The target is the RecB family endonuclease NucS from Pseudomonadota, possibly a single domain of it: MTLYVDPTSGVDGIEFRTPVGRIDVLAQDADGGFVVFELKRASAPDHAIGQLARYMGWLKTTIGRGRSVHGVIVARQINQTLRYSVAAIPNVSLYEYKVQFDLNKVPEATD

The starting design is a 75-residue minibinder: MSELFKEVVDLLVKEGYSAGEESPLNAHFLKALIEEYKEKYGKYPSTEELVKEIAENAKEYDEVADEVERRRRNQ

Predicted structure:
Amino acid sequence: MTLYVDPTSGVDGIEFRTPVGRIDVLAQDADGGFVVFELKRASAPDHAIGQLARYMGWLKTTIGRGRSVHGVIVARQINQTLRYSVAAIPNVSLYEYKVQFDLNKVPEATD
Amino acid sequence: MSELFKEVVDLLVKEGYSAGEESPLNAHFLKALIEEYKEKYGKYPSTEELVKEIAENAKEYDEVADEVERRRRNQ
Repeated sequence: MTLYVDPTSGVDGIEFRTPVGRIDVLAQDADGGFVVFELKRASAPDHAIGQLARYMGWLKTTIGRGRSVHGVIVARQINQTLRYSVAAIPNVSLYEYKVQFDLNKVPEATD
Repeated sequence: MSELFKEVVDLLVKEGYSAGEESPLNAHFLKALIEEYKEKYGKYPSTEELVKEIAENAKEYDEVADEVERRRRNQ
């Protein structure tokens, strides 16, 4: 996939402004379909799906008309409420990532 | 921290952005990963490849955020 670049304005998909909010990254796949990425540094809040749905809906009715539109939320924690919400919405993917740490043996405290 | 992530820190500090909730940090971090992937492999990542890169660079993501806040406090 590549970053979207508006062919008229030259504006790219980084912090892409729409009438319904600001998208973290707007990209296009090889077939010209749109991908909306939202990255959360912590837990994905419940309202994240509403934001994503607004962005996808706006795309489907404007610059993405006639093309596929997919949404992606990537976060460190994705609660069950959000998982249920996404199960009812087509073309949305959730990814949970974990921070890997160097493993160091902690000295034992006998006290 | 890679040179590209240092550029993200520099950009956010220069523009006066925090590393907080409404910050463009997430967008620029993703951009840096996409560009590094293309530089390294000669092609842009798929969605799953990008998500893997996010996971592999999660520690640097935290380091970028911390450095932005550190530099803002020293202004």

The site centres on hydrophobic strand residues of the target: V25, F37, L39, V72, V74, Y95 and Y97. Around them lie the target's first three residues, its acidic E15 and D24, and its basic R22, R41 and R76. The binder covers this surface mainly with helices 2 and 3.

Every structure here is computed, and every outcome reflects how a model judges the predicted interface, with nothing measured. Each trial mutates the incumbent, the best design so far, and mutations always refer to binder residues.

## Trial 1: Positions 27 and 45

In helix 2, binder A27 rests against target E15 and D24, while loop residue P45 makes a backbone hydrogen bond with target M1. What does A27V/P45L do?

Result: The variant ranks worse. L45 keeps the backbone bond, V27 trades target E15 for I14, and binder L30, T47 and I54 each lose a hydrophobic contact. A branched valine may disturb how the helix sits, though losing proline could also matter.

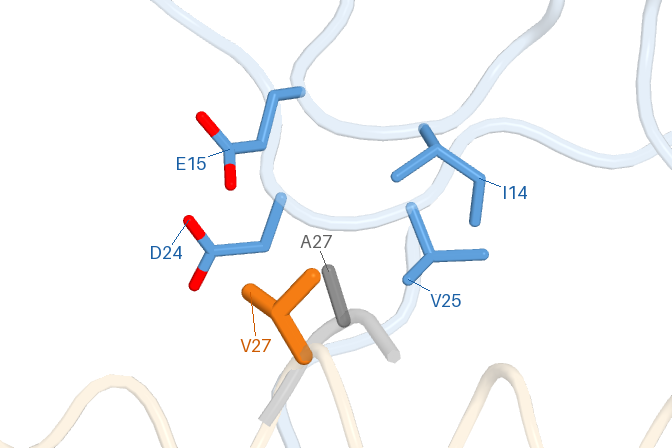
A27V beside target I14, E15, D24 and V25, with the old side chain gray, the new one orange and target residues blue. The close-ups each come from a single predicted structure, whose polar contacts are dashed; a bond that most other predictions lack is treated as absent in the text.

## Trial 2: Positions 21, 23 and 44

Binder E21, in a loop, and S23, in helix 2, have no lasting partner, and loop residue Y44 lies against target T2. How does E21D/S23T/Y44E fare?

Result: It is a far better predicted binder and becomes the incumbent. D21 forms a salt bridge with target R22, T23 packs against that arginine, and E44 still meets target T2. Binder N26 also gains a hydrogen bond to target D24. The shorter acid and added methyl plausibly secure this edge, but no mutation is tested alone.

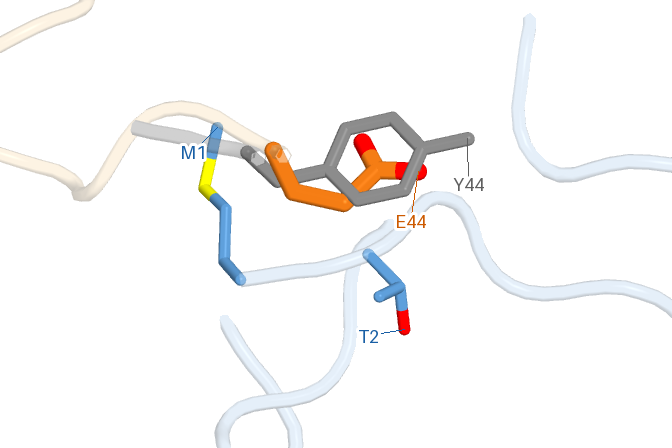
Y44E beside target M1 and T2.

## Trial 3: Positions 21 and 44

Binder D21 now pairs with target R22, and E44 touches target T2. What happens when D21M/E44R replaces both acids?

Result: The design ranks worse. M21 finds no steady partner, while R44 touches target M1 and T2. Losing the charge pair may outweigh the gains, which include a salt bridge from binder E22 to target K40.

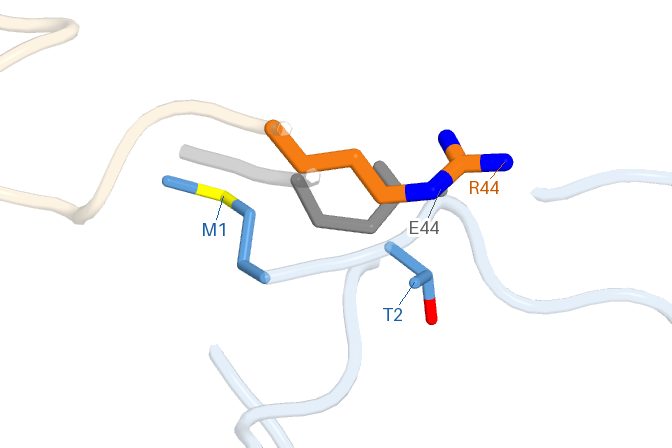
E44R with target M1 and T2.

## Trial 4: Positions 58 and 62

On helix 3, binder A58 meets target Y97, and D62 forms salt bridges with target R41 and R76. Where does A58T/D62Q land?

Result: It ranks far worse, and the model cannot place it reliably. Neutral glutamine cannot balance the arginines, and threonine may crowd the tyrosine; either could contribute.

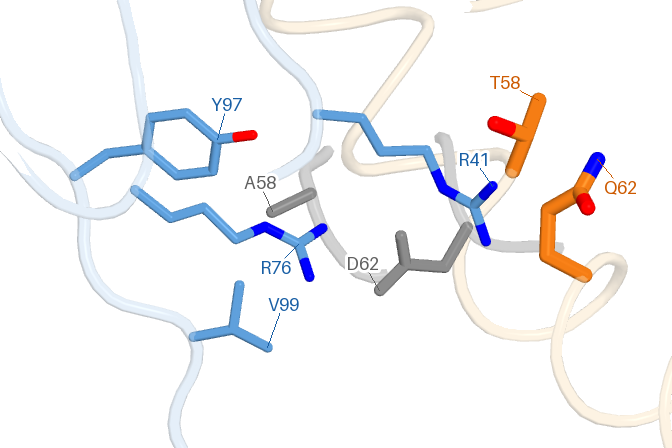
A58T/D62Q laid onto the earlier pose, near target R41, R76, Y97 and V99.

## Trial 5: Positions 17, 45 and 48

Binder loop residue Y17 grazes target E15, P45 bonds to the backbone of target M1, and E48 in helix 3 brushes target Y95. What should we expect of Y17W/P45V/E48Y?

Result: This is a much poorer predicted binder, with no dependable placement. The larger rings may not fit, or the loop may need proline's rigidity, but there are no contacts to tell us.

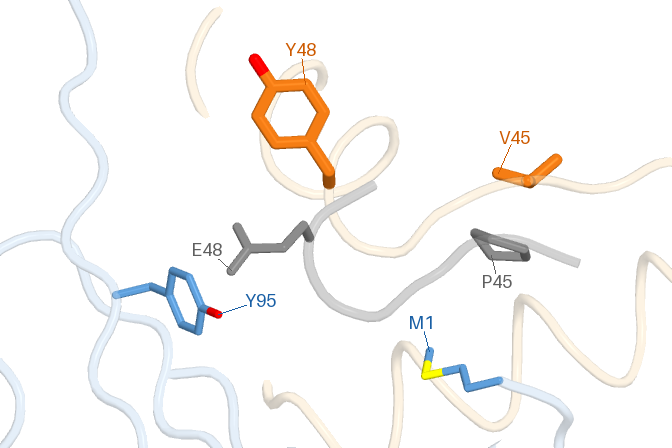
E48Y and P45V overlaid on the earlier pose, with target M1 and Y95.

## Trial 6: Positions 24 and 50

Binder P24 in helix 2 touches target E15, and L50 in helix 3 nestles against target M1 and F37. How does P24E/L50E compare?

Result: It ranks far worse, and its position becomes uncertain. One glutamate would face another acid and the other a hydrophobic patch, so both are plausible liabilities.

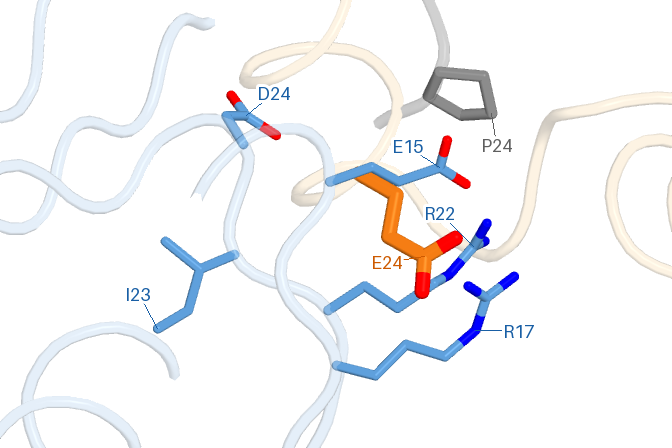
P24E on the earlier pose, among target E15, R22 and D24.

## Trial 7: Positions 27, 28 and 55

Binder A27 sits against target I14, E15 and D24. Its neighbour H28 skims target I14 and E15, and A55 in helix 3 just reaches target Y97. What follows from A27N/H28W/A55V?

Result: A far poorer predicted binder emerges, without a trustworthy pose. All three side chains grow, so crowding is a reasonable guess.

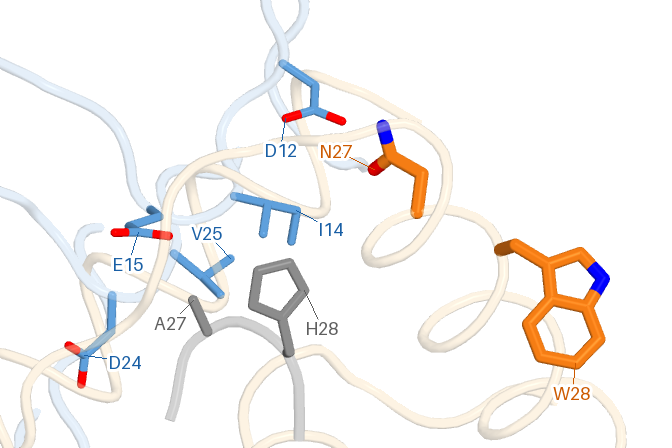
H28W and A27N laid onto the earlier pose, near target I14, E15 and D24.

## Trial 8: Positions 22 and 30

In helix 2, binder E22 lightly touches target L39, K40 and R41, while L30 lies on target V25 and L39. What does E22L/L30I bring?

Result: The variant ranks far worse and has no reliable pose. Isoleucine branches closer to the backbone than leucine and may fit the strands badly, although removing an acid near basic residues could matter too.

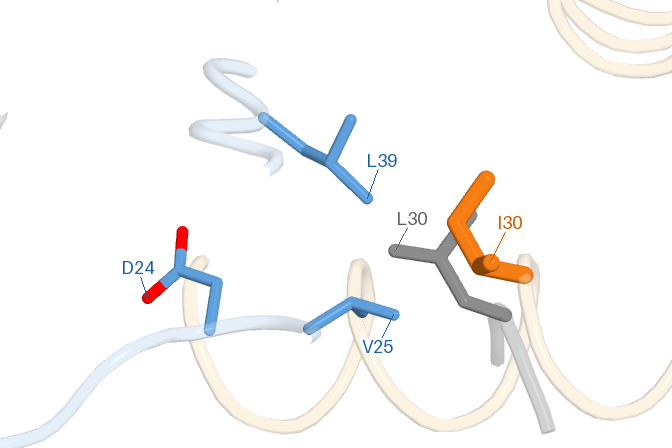
L30I with target D24, V25 and L39.

## Trial 9: Positions 51 and 55

Along helix 3, binder V51 contacts target Y95, and A55 grazes target Y97. How does V51F/A55W fare, with aromatic rings facing these tyrosines?

Result: It is a much poorer predicted binder, which the model cannot seat with confidence. Rings can stack when they have room, and these may instead hold the helix off the surface.

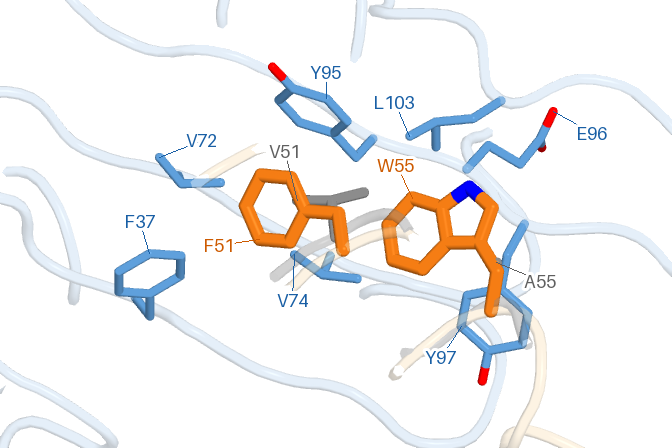
V51F/A55W near target F37, V74, Y95 and Y97.

## Trial 10: Positions 6 and 30

Binder K6 in helix 1 makes no stable contact with the target, and L30 rests on target V25 and L39. What is the effect of K6R/L30M?

Result: The design ranks better, and both mutations pass into the new incumbent. R6 still has no partner, while M30 keeps leucine's contacts and reaches target F37. Binder T23 and H28 gain hydrogen bonds to target D24 and E15, respectively. Flexible methionine may fill the hydrophobic centre more fully, though its effect is not separated from that of K6R.

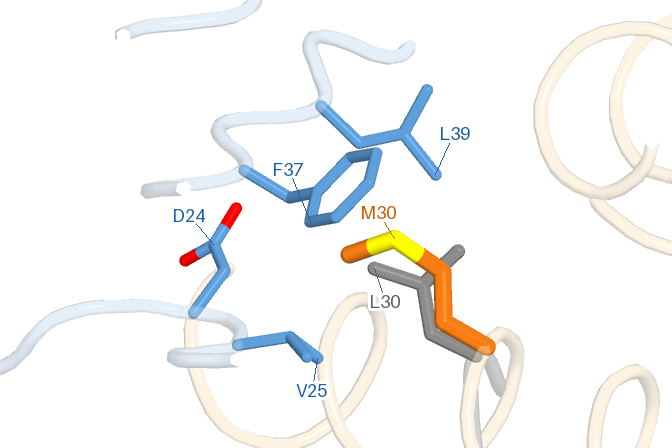
L30M among target D24, V25, F37 and L39.

## Trial 11: Positions 44, 45 and 50

Binder E44 touches target T2, P45 bonds to the backbone of target M1, and L50 meets target M1 and F37. What happens with E44F/P45R/L50I?

Result: It ranks far worse. The binder shifts, none of the new residues holds a steady contact, and the salt bridge from binder D21 to target R22 disappears. This region probably helps set the position of the whole binder.

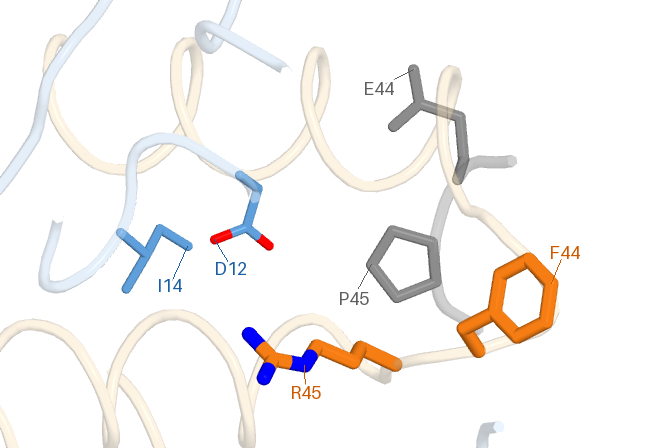
E44F and P45R with target D12 and I14, the old binder laid onto the new pose.

## Trial 12: Positions 27 and 34

In helix 2, binder A27 contacts target I14, E15 and D24, and I34 contacts target M1 and L3. Where does A27G/I34M rank?

Result: It ranks worse. G27 only brushes the target, M34 meets target T2 and L3, and binder H28 loses its bond to target E15. Glycine removes a packing methyl and tends to loosen helices, which may explain the decline.

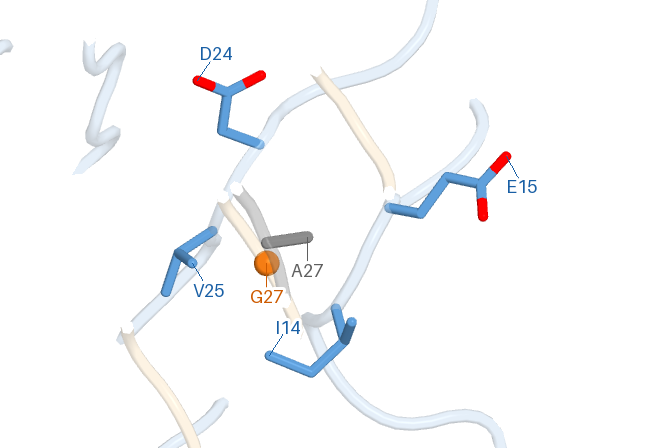
A27G beside target I14, E15, D24 and V25.

## Trial 13: Positions 26 and 61

Binder N26 in helix 2 hydrogen bonds to target D24 and the backbone of target L39. Binder Y61 in helix 3 lies against target L39 and R41, bonding to the latter's backbone. What does N26R/Y61W do?

Result: The variant is a far poorer predicted binder. R26 keeps the backbone bond and forms a salt bridge with target D24, but brings positive charge close to target K40. W61 still packs but loses tyrosine's hydrogen bond. Repulsion, extra bulk and the missing bond may all contribute.

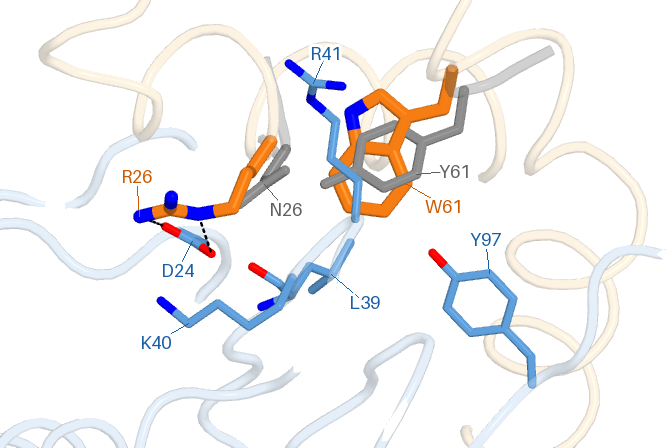
N26R/Y61W with target D24, L39, K40 and R41.

## Trial 14: Positions 26 and 48

Binder N26 links target D24 and L39, while E48 has only a glancing contact with target Y95. How does N26Q/E48R compare?

Result: It ranks far worse. Q26 keeps the same partners and R48 remains marginal, so their own contacts do not explain the drop. Binder T23, A27 and F29 each lose a contact, hinting that a longer side chain at 26 nudges helix 2.

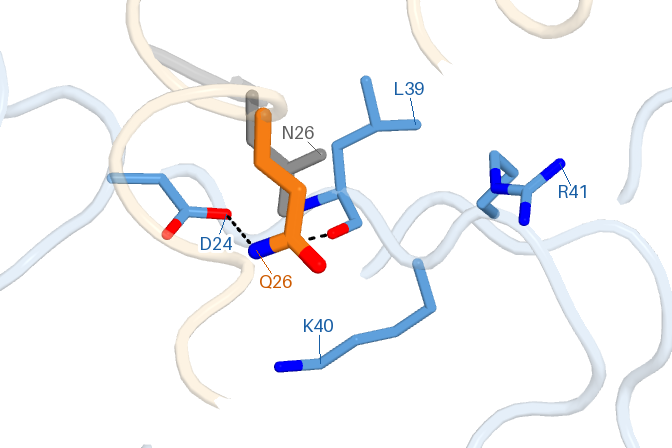
N26Q near target D24, L39, K40 and R41.

## Trial 15: Positions 50, 61 and 62

Binder L50 sits on target M1 and F37, Y61 lies on target L39 and R41, and D62 pairs with target R41 and R76. What comes of L50V/Y61T/D62W?

Result: This much poorer predicted binder has no convincing placement. Two packing side chains shrink and an acid disappears, probably depriving helix 3 of support at both ends.

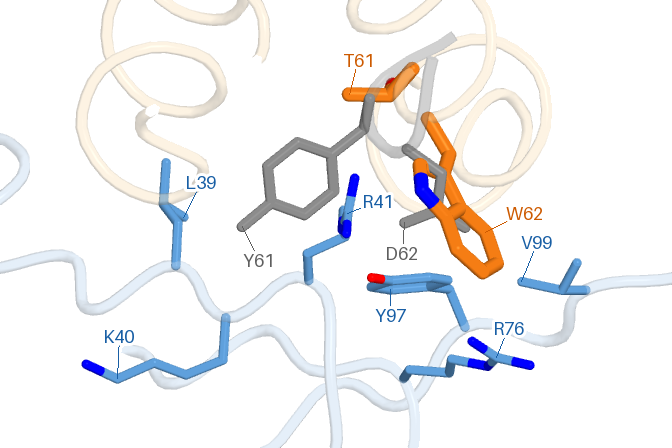
D62W and Y61T among target L39, R41, R76 and Y97.

## Trial 16: Positions 27, 34 and 51

Binder A27 touches target I14, E15 and D24, I34 meets target M1 and L3, and V51 meets target V74 and Y95. What should A27K/I34P/V51L do?

Result: It ranks far worse, with its pose left in doubt. Lysine could pair with the acids but may lack room, and proline is likely to disrupt helix 2.

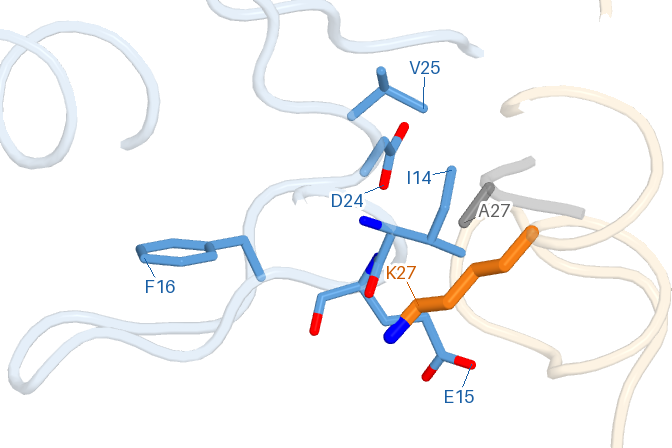
A27K overlaid on the earlier pose, beside target I14, E15 and D24.

## Trial 17: Positions 17 and 34

In this incumbent, binder Y17 packs against target E15 and hydrogen bonds to it, and I34 touches target M1 and L3. How does Y17K/I34M fare?

Result: It ranks about the same, and the incumbent stays. K17 only skims target E15, M34 meets target T2 and L3, and binder F29 leaves target L39. Both positions seem tolerant, which casts suspicion on A27G in trial 12, unless the present mutations offset each other.

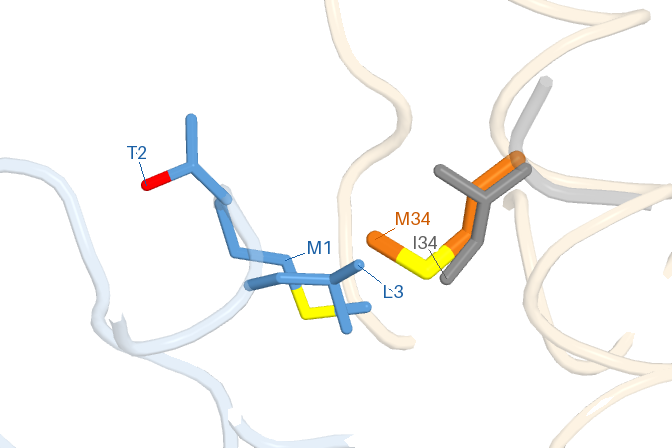
I34M with target M1, T2 and L3.

## Trial 18: Positions 22, 29 and 61

Binder E22 grazes target L39, K40 and R41, F29 in helix 2 leans on target L39, and Y61 engages target L39 and R41. What happens with E22S/F29L/Y61W?

Result: The design ranks far worse. S22 and L29 have no lasting partners, W61 again lacks the backbone bond, and binder A65 and D66 lose hold of target R41. Both designs carrying Y61W fare badly, suggesting that tyrosine's hydroxyl matters, though neither isolates it.

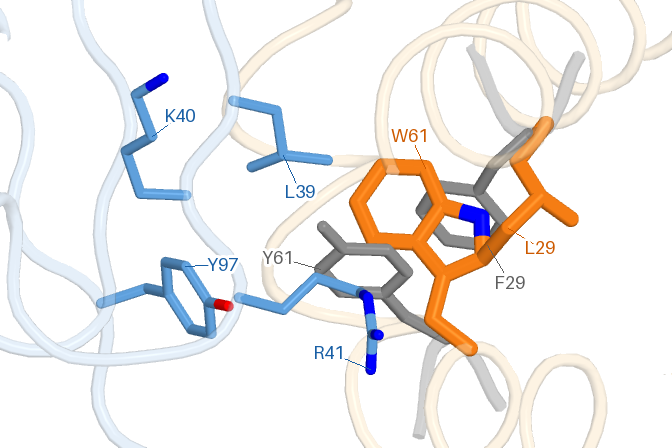
Y61W and F29L near target L39, K40, R41 and Y97.

## What the target wants

The best design overall carries K6R/E21D/S23T/L30M/Y44E and is a far better predicted binder than the start, with a confidently modelled interface: MSELFREVVDLLVKEGYSAGDETPLNAHFMKALIEEYKEKYGKEPSTEELVKEIAENAKEYDEVADEVERRRRNQ

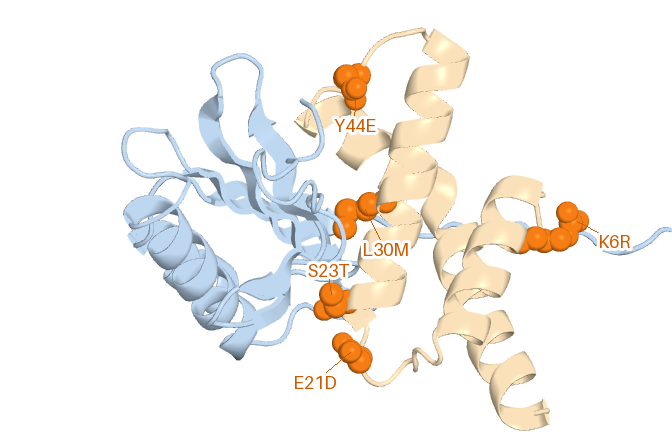
The final complex, with the target pale blue, the binder pale orange and the side chains that differ from the start as orange spheres.

The predictions favor a closely fitted hydrophobic centre. Binder M30 reaches target V25, F37 and L39, flanked by binder L50 and I54, while the compact V51 and A58 face the target's tyrosines. Alanine appears to suit binder position 27, since every design with a larger or smaller residue there ranks worse.

Around that centre, they favor short polar side chains matched to their partners: binder D21 at target R22, binder T23 and N26 at target D24, and binder D62 at target R41 and R76. Binder N26, P45 and Y61 also bond to the target's backbone. Binder positions 17 and 34 seem to allow some variation.

The predictions disfavor designs with bulky rings at binder positions 51 and 55, charge at 50, longer side chains at 26, tryptophan at 61, proline in the middle of helix 2, or no acid at 21 or 62. Because every trial combines mutations, each preference at a single position remains an inference.